Designing a nanobody against a bacterial PIN family toxin

The target is a putative toxin-antitoxin system toxin component of the PIN family, from bacteria.

Target sequence: MKAVLDTSVLVSGIFWGGQPLKLLELWKKDEIDLLASESILDEYLRTIHRLAQQANRLDLYRAWALMLPSRLRLVTVKKSFKLCRDHDDDMFIDCAISGKAHYIVTGDRDLLVLKQVMSVRIADVKNFLLLI

Starting nanobody, numbered sequentially rather than by an antibody scheme: QVKLQQSGGGLVQPGGSLRLSCAASESIENANVVGWYRQAPGNQRELVATIISEDLINYADSVKGRFTISRDNAKNTVYLQMNNLEPGDTAVYYCNLERIISSRRTAEYWGQGTQVTVSS

This is the structural model for those sequences.
């Protein structure tokens, strides 16, 4: 099972827990593969850094900055499909298609309204966890 | 659109205590950074405290040990307990909610402000 996470799903698991944390635990057990492009990884790291800094926990950022590049399946994006109203969200679709992901996991309604792009399904965390 | 309704505040003598509340119209449980800011007349708004989760809290140096931020996710409410108040704590206090979407996109919401006056 290959998935691309939007940034808010990843950081919610890291900083807030709950269902997004359960998804990250499956990933740590190698039960799912998480794909990311270089642009997505950069956004993950910048967002984790900002949140860790706000909490005065840069140790948390440093741990994730070591782990993410080594554990994510990095994907070279071949084509941009330019499907989203906010072009910053296009990178998740582009990565998922180029990497042949089964899912994009997101809470973003602009992505969820698409339901599916080619062979890639778009689901929230709760529904993703129920389907696997 | 999240609405933030503040309550609490008022006039108190030095050494006194107050508890501020900030009720959100939506869930604040995940991907929301909540904070308290204050602004005294003639000054810039300054950070007082932030809470990401129960274990991820940050305080301004001037309030450490005297103020405690907390949240009740079931009530969608954030609190600021202010103890051992000093005249220098006199300000309008604002709650702030920052909803994280991406590194470039956050939605930011402010409460209406609550006056705190510490006067002998």
């Amino acid at each position: 099972m290959k998935a691309v996470l939007d940034t808010s799903v990843l950081v919610s698991g890291i900083f807030w827990g709950g269902q997004p944390l359960k998804l990250l635990e499956l990933w740590k057990k190698d039960e799912i593969d998480l794909l990311a492009s270089e642009s997505i990884l950069d956004e993950y790291l910048r967002t984790i850094h900002r949140l860790a800094q706000q909490a005065n926990r840069l140790d948390l950022y440093r741990a994730w900055a070591l782990m993410l590049p080594s554990r994510l399946r990095l994907v070279t994006v071949k084509k941009s499909f330019k499907l989203c109203r906010d072009h910053d969200d296009d990178m998740f679709i582009d990565c998922a298609i180029s990497g042949k992901a089964h899912y994009i996991v997101t809470g973003d309604r602009d992505l969820l309204v698409l339901k599916q792009v080619m062979s890639v399904r778009i689901a929230d965390v709760k529904n993703f966890l129920l389907l696997i | 659109q999240v609405k933030l309704q503040q309550s609490g505040g008022g006039l108190v003598q030095p050494g006194g205590s107050l508890r501020l509340s900030c009720a959100a119209s939506e869930s604040i449980e995940n991907a929301n950074v909540v904070g308290w800011y204050r602004q005294a007349p003639g000054n810039q708004r300054e950070l007082v405290a932030t809470i990401i989760s129960e274990d991820l809290i940050n305080y301004a140096d001037s309030v450490k040990g005297r103020f405690t931020i907390s949240r009740d996710n079931a009530k969608n409410t954030v609190y600021l307990q202010m103890n051992n108040l000093e005249p220098g704590d006199t300000a309008v206090y604002y709650c702030n909610l920052e909803r994280i979407i991406s590194s470039r996109r956050t939605a930011e919401y402010w409460g209406q402000g609550t006056q705190v006056t510490v006067s002998s």

Every structure and every effect on binding described here is computed, a judgment drawn from a predicted interface rather than a measurement.

1. What does A31V+I101L do? In the binder's CDR1, Ala31 grazes target Ser12 and Trp16, while Ile101 in CDR3 just reaches target Ser8. The pair is predicted to be harmless but no improvement, so the starting design remains the incumbent. Val31 rests more fully against Ser12 and Trp16 and Leu101 still skims Ser8, but binder Asn32 loses its backbone hydrogen bond to Trp16. Gain and loss may cancel.

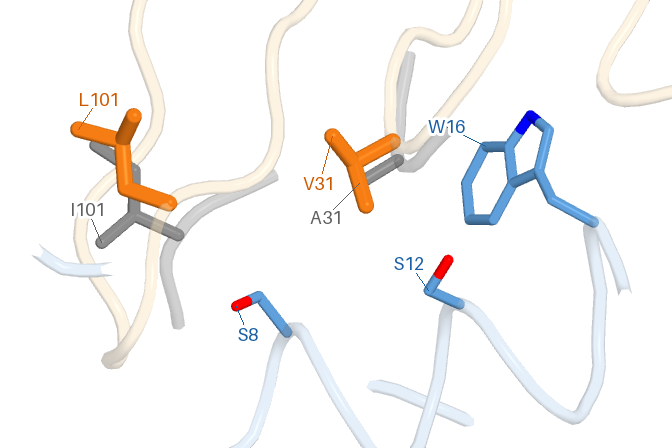
A31V+I101L beside target Ser8, Ser12 and Trp16, with old side chains gray, new ones orange and target residues blue. Here and below, any dashes link polar atoms that lie close in one sampled model; a bond that most other predictions lack is treated as absent in the text.

2. How does S53M fare? Ser53, in the binder's CDR2, hydrogen-bonds to the backbone of target Phe15. The mutation is predicted to weaken binding severely and is dropped. The variant cannot be placed reliably on the target, perhaps because methionine lacks the hydroxyl and needs more room.

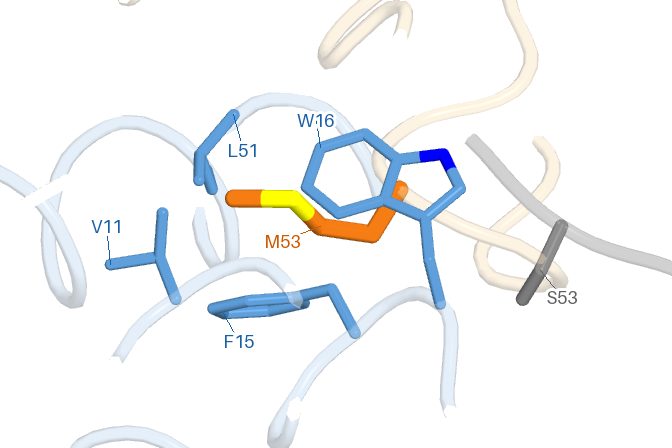
S53M overlaid on the earlier design's pose, with target Val11, Phe15, Trp16 and Leu51.

3. What follows from A31S+L56F? Binder Ala31 lightly touches target Ser12 and Trp16, and Leu56 in CDR2 lies against target Phe15, Ala55 and Arg57. This variant is predicted to boost binding and becomes the incumbent. Phe56 keeps those partners and adds target Leu60, Ser31 only brushes Trp16, and binder Ser53 now packs against Trp16. The ring plausibly covers more nonpolar surface, though neither mutation is tested alone.

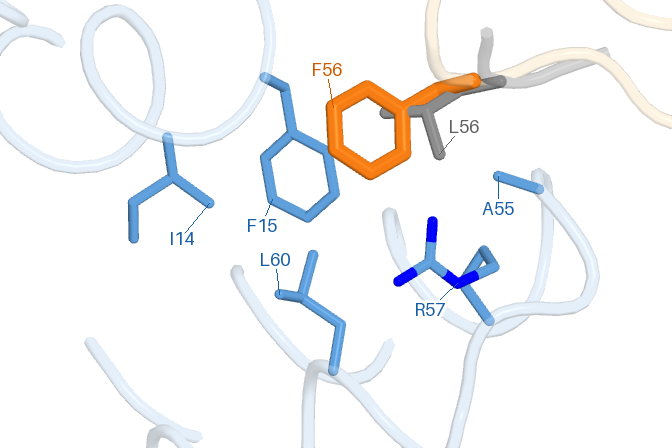
L56F with target Phe15, Ala55, Arg57 and Leu60.

4. What happens with T50Q+E98G? Binder Thr50 in CDR2 has marginal contact with target Gln54, while Glu98 in CDR3 hydrogen-bonds to Gln54 and forms a salt bridge with target Arg50. The combination is predicted to be very damaging, and the incumbent stays. No dependable pose emerges. Glycine cannot form the salt bridge and may loosen the loop, but the longer Gln50 could also contribute.

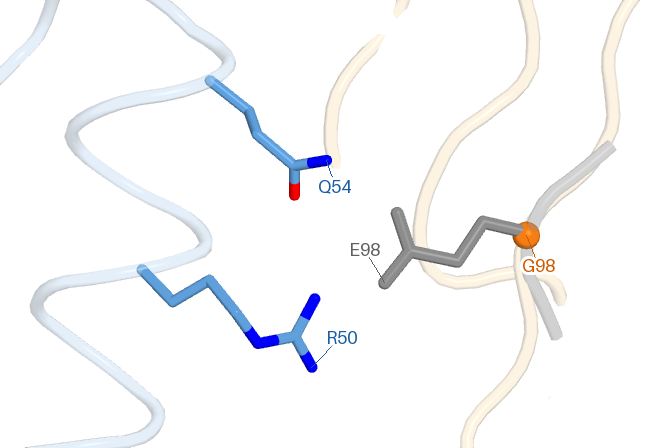
E98G overlaid on the earlier design's pose, with target Arg50 and Gln54.

5. How does N30R+F56S compare? Binder Asn30 in CDR1 skims target Ser12 and Trp16, and Phe56 covers target Phe15, Ala55, Arg57 and Leu60. The pair is predicted to diminish binding sharply and is discarded. Arg30 packs against Trp16 and hydrogen-bonds to the target backbone at Trp16 and Gly17. Ser56, however, retains only Ala55, and binder Ser53 loses its hold on Phe15 and Trp16. Lost nonpolar packing probably outweighs the new bonds.

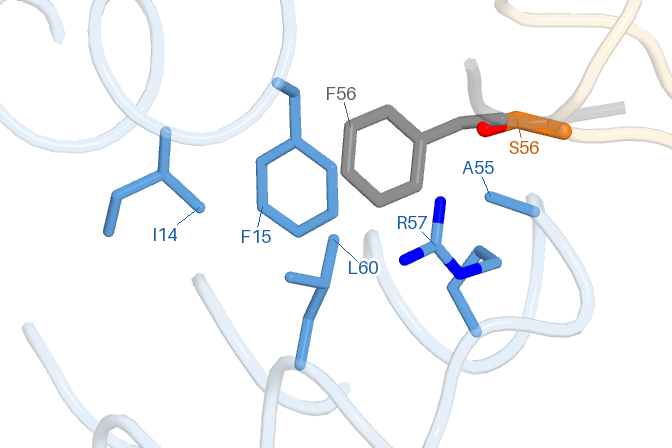
F56S with target Phe15, Ala55, Arg57 and Leu60.

6. What is the effect of N58K? Asn58, in the binder's CDR2, sits against target Ala55 and Asn56. Lysine is predicted to be harmful, so asparagine stays. Lys58 keeps only the Ala55 contact. Elsewhere, binder Ser31 gains a hydrogen bond to target Ser12, and binder Ser103 loses one to target Glu43. A compact, neutral side chain may suit this spot better.

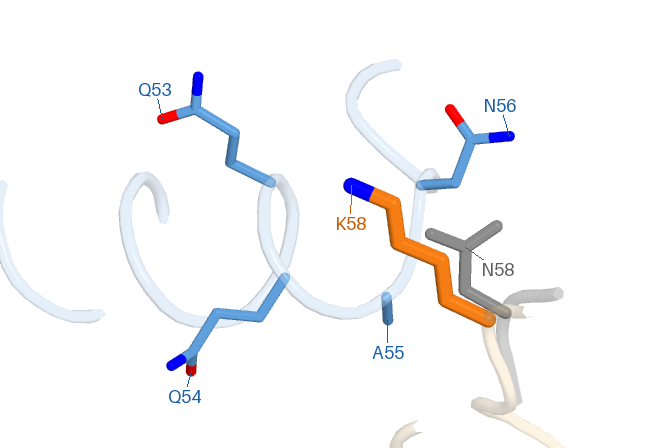
N58K with target Gln54, Ala55 and Asn56.

7. What comes of V33I+F56L? Binder Val33 in CDR1 leans on target Trp16, while Phe56 meets target Phe15, Ala55, Arg57 and Leu60. Together the mutations are predicted to weaken binding greatly, and neither is kept. Ile33 adds contact with target Leu51 as binder Ile52 loses it, Leu56 falls short of Leu60, and binder Ser53 no longer packs against Trp16. Extra bulk at position 33 may displace CDR2, though the two effects cannot be separated.

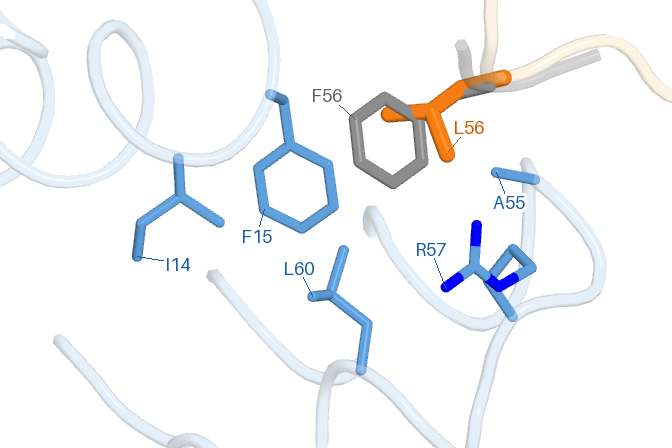
F56L with target Phe15, Ala55, Arg57 and Leu60.

8. How does the interface respond to S53L? Binder Ser53 hydrogen-bonds to the backbone of target Phe15 and nestles against Trp16. Leucine is predicted to be highly damaging, leaving the incumbent in place. As with methionine, there is no trustworthy pose. Both results suggest a tight site that needs a small hydrogen-bonding side chain.

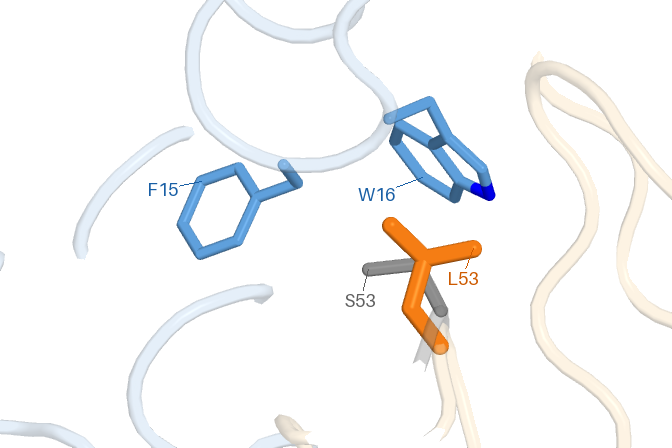
S53L with target Phe15 and Trp16.

9. What does I52Y change? Ile52, in the binder's CDR2, contacts target Phe15, Trp16 and Leu51, and its backbone hydrogen-bonds to Trp16. Tyrosine is predicted to strengthen binding and is carried forward. Tyr52 preserves those contacts, reaches target Ala55 and hydrogen-bonds to the backbone of Leu51. A ring with a polar tip seems to suit this nonpolar patch, even though binder Glu98 gives up its hydrogen bond to target Gln54.

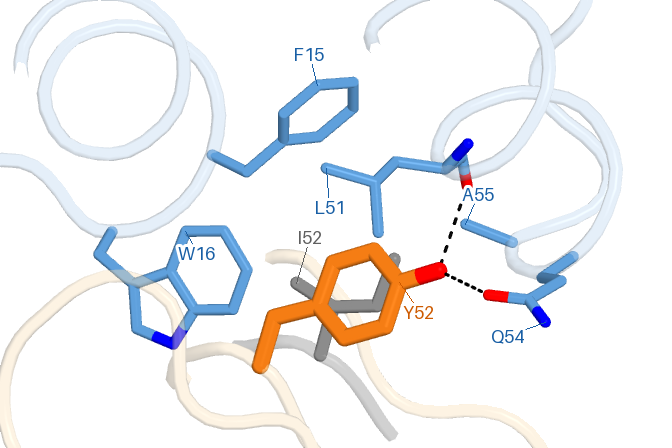
I52Y with target Phe15, Trp16, Leu51, Gln54 and Ala55.

10. Where does N58D lead? Binder Asn58 now only grazes target Gln54. The mutation is predicted to diminish binding and is set aside. Asp58 touches Gln54 just as lightly, and binder Ser103 loses a backbone hydrogen bond to target Glu43. The local contacts do not explain the result, though both charges tried at position 58 fare worse than asparagine.

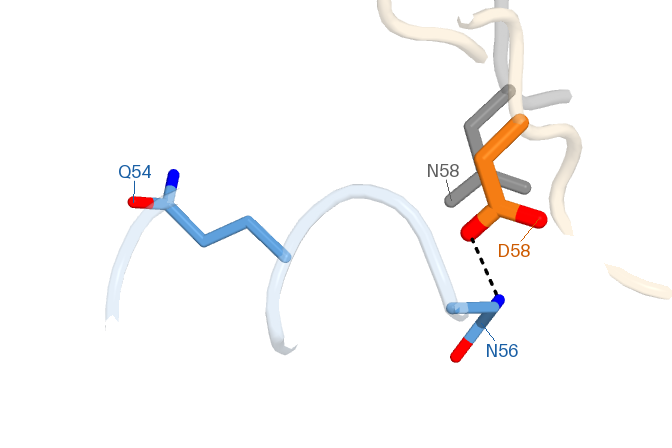
N58D with target Gln54 and Asn56.

11. What about N30I+S31K? Binder Asn30 packs against target Ser12, to which the backbone of Ser31 also hydrogen-bonds. This pair is predicted to be very harmful, and the incumbent stands. Ile30 makes only glancing contacts, and Lys31 trades the Ser12 bond for packing and a hydrogen bond with target Ser8. In CDR3, Arg105 loses its salt bridge to target Asp89. The altered CDR1 may shift how the whole binder sits.

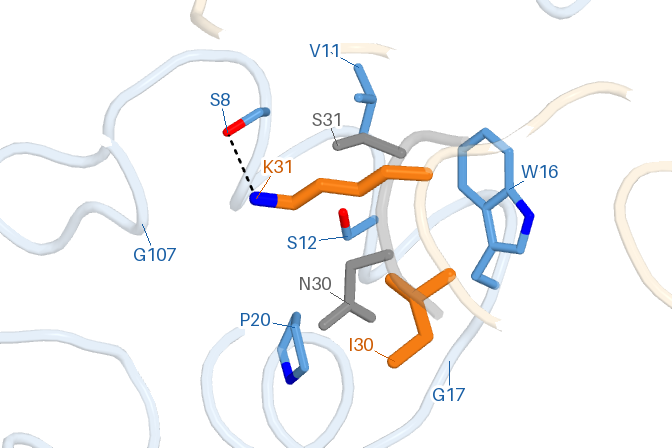
N30I+S31K with target Ser8, Val11, Ser12 and Trp16.

12. How does S103D play out? Ser103, in the binder's CDR3, hydrogen-bonds to target Glu43 and Arg46, and through its backbone to Glu43 and Thr47. Aspartate is predicted to be advantageous and joins the incumbent. Asp103 forms a salt bridge with Arg46, packs against Arg46 and Thr47, and makes backbone hydrogen bonds to Thr47 and target Arg50. Pairing with arginine apparently outweighs repulsion from nearby Glu43.

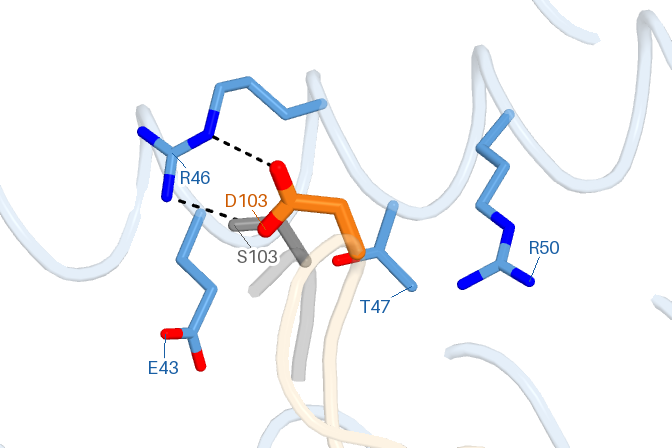
S103D with target Glu43, Arg46, Thr47 and Arg50.

13. What results from N32L? Asn32, in the binder's CDR1, hydrogen-bonds through its backbone to target Trp16. Leucine is predicted to weaken binding drastically and is not retained. The variant has no reliable pose. A backbone contact alone does not explain this sensitivity, but a polar side chain may help maintain the loop's shape.

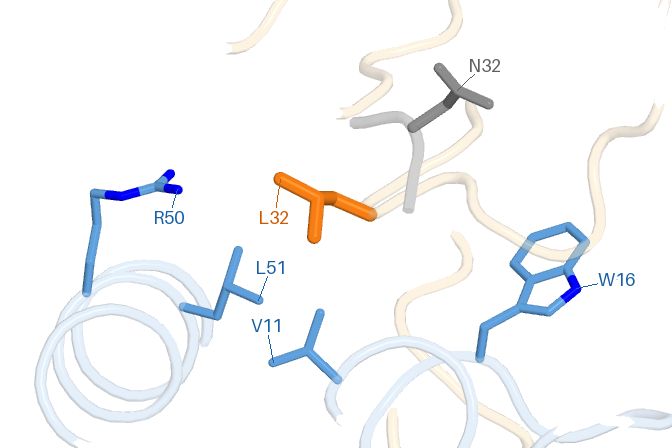
N32L with target Val11, Trp16, Arg50 and Leu51.

14. What does S31A+N32T bring? Binder Ser31 and Asn32 make backbone hydrogen bonds to target Ser12 and Trp16, respectively. The pair is predicted to be helpful, and this variant takes over as incumbent. Both bonds persist, and Ala31 packs against target Ser8. Binder Ile100 gains a backbone hydrogen bond to Ser8, while Tyr52 reaches target Gln54. Small side chains may let the loops settle closer, but neither mutation can be credited alone.

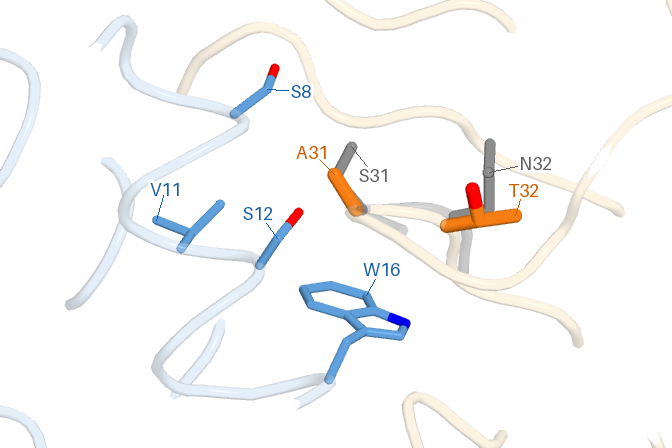
S31A+N32T with target Ser8, Val11, Ser12 and Trp16.

15. How does F56I turn out? Binder Phe56 now rests on target Phe15, Arg57 and Leu60. Isoleucine is predicted to be tolerated, with no clear gain, so phenylalanine stays. Ile56 holds only Phe15, and the newly gained contacts of binder Tyr52 and Ile100 disappear. Binder Asn58 may compensate by packing against target Ala55 and hydrogen-bonding to its backbone. In this setting an aromatic ring appears dispensable.

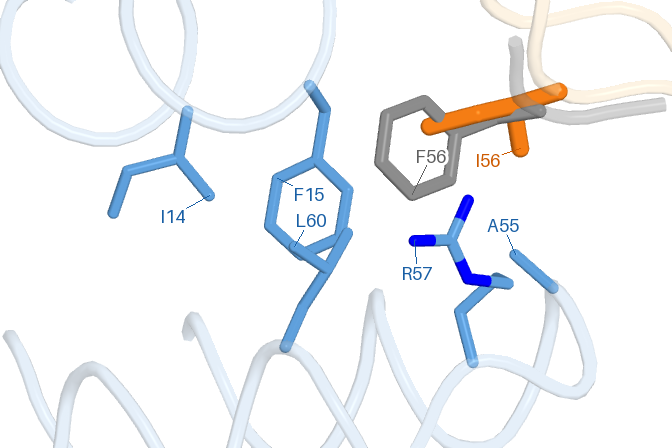
F56I with target Phe15, Ala55, Arg57 and Leu60.

16. What happens with Y52I? Binder Tyr52 contacts target Phe15, Trp16, Leu51, Gln54 and Ala55, with hydrogen bonds to Trp16 and the backbone of Leu51. The reversion is predicted to diminish binding, so tyrosine remains. Ile52 loses the Gln54 and Ala55 contacts and the bond to Leu51, which supports the idea that tyrosine's reach and hydroxyl matter.

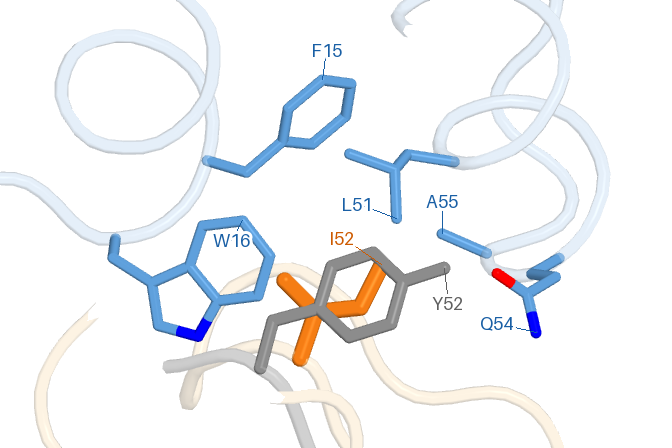
Y52I with target Phe15, Trp16, Leu51, Gln54 and Ala55.

The best design is variant 14, which carries N32T+I52Y+L56F+S103D, with position 31 back at its original alanine. It is predicted to bind far better than the starting design, and its interface is modelled with confidence.

Final sequence: QVKLQQSGGGLVQPGGSLRLSCAASESIENATVVGWYRQAPGNQRELVATIYSEDFINYADSVKGRFTISRDNAKNTVYLQMNNLEPGDTAVYYCNLERIISDRRTAEYWGQGTQVTVSS

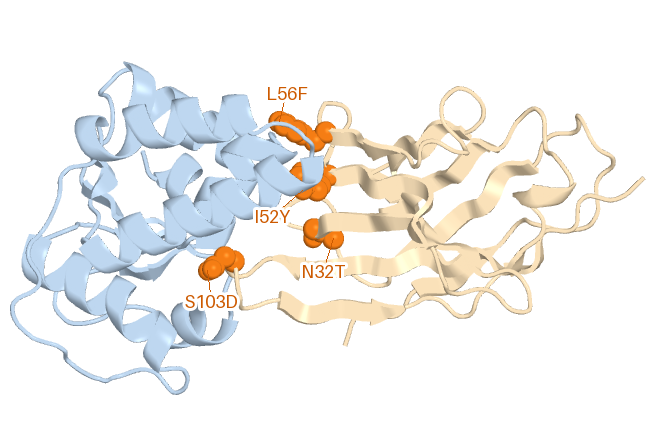
The final complex, with the target pale blue, the binder pale orange and side chains that differ from the start as orange spheres.

The predictions favor a binder that covers target Phe15, Trp16 and Leu51 while hydrogen-bonding to the backbone around them. In the binder, that means tyrosine at 52, a small serine at 53, and a sizeable nonpolar residue at 56, where phenylalanine and isoleucine do about equally well. CDR1 fares best with compact residues: Asn30, Ala31, Thr32 and Val33 lie along target Ser8, Ser12 and Trp16.

In CDR3 the predictions favor complementary charges, with Asp103 facing target Arg46, Glu98 facing target Arg50, and Arg105 among target Asp86, Asp88 and Asp89. Of these, only Asp103 is tested on its own.

The predictions argue against bulky nonpolar residues at binder position 53, leucine at 32, and either charge at 58. On the less certain evidence of paired mutations, they also discourage removing Glu98, shrinking position 56 to serine, and crowding CDR1 with larger side chains.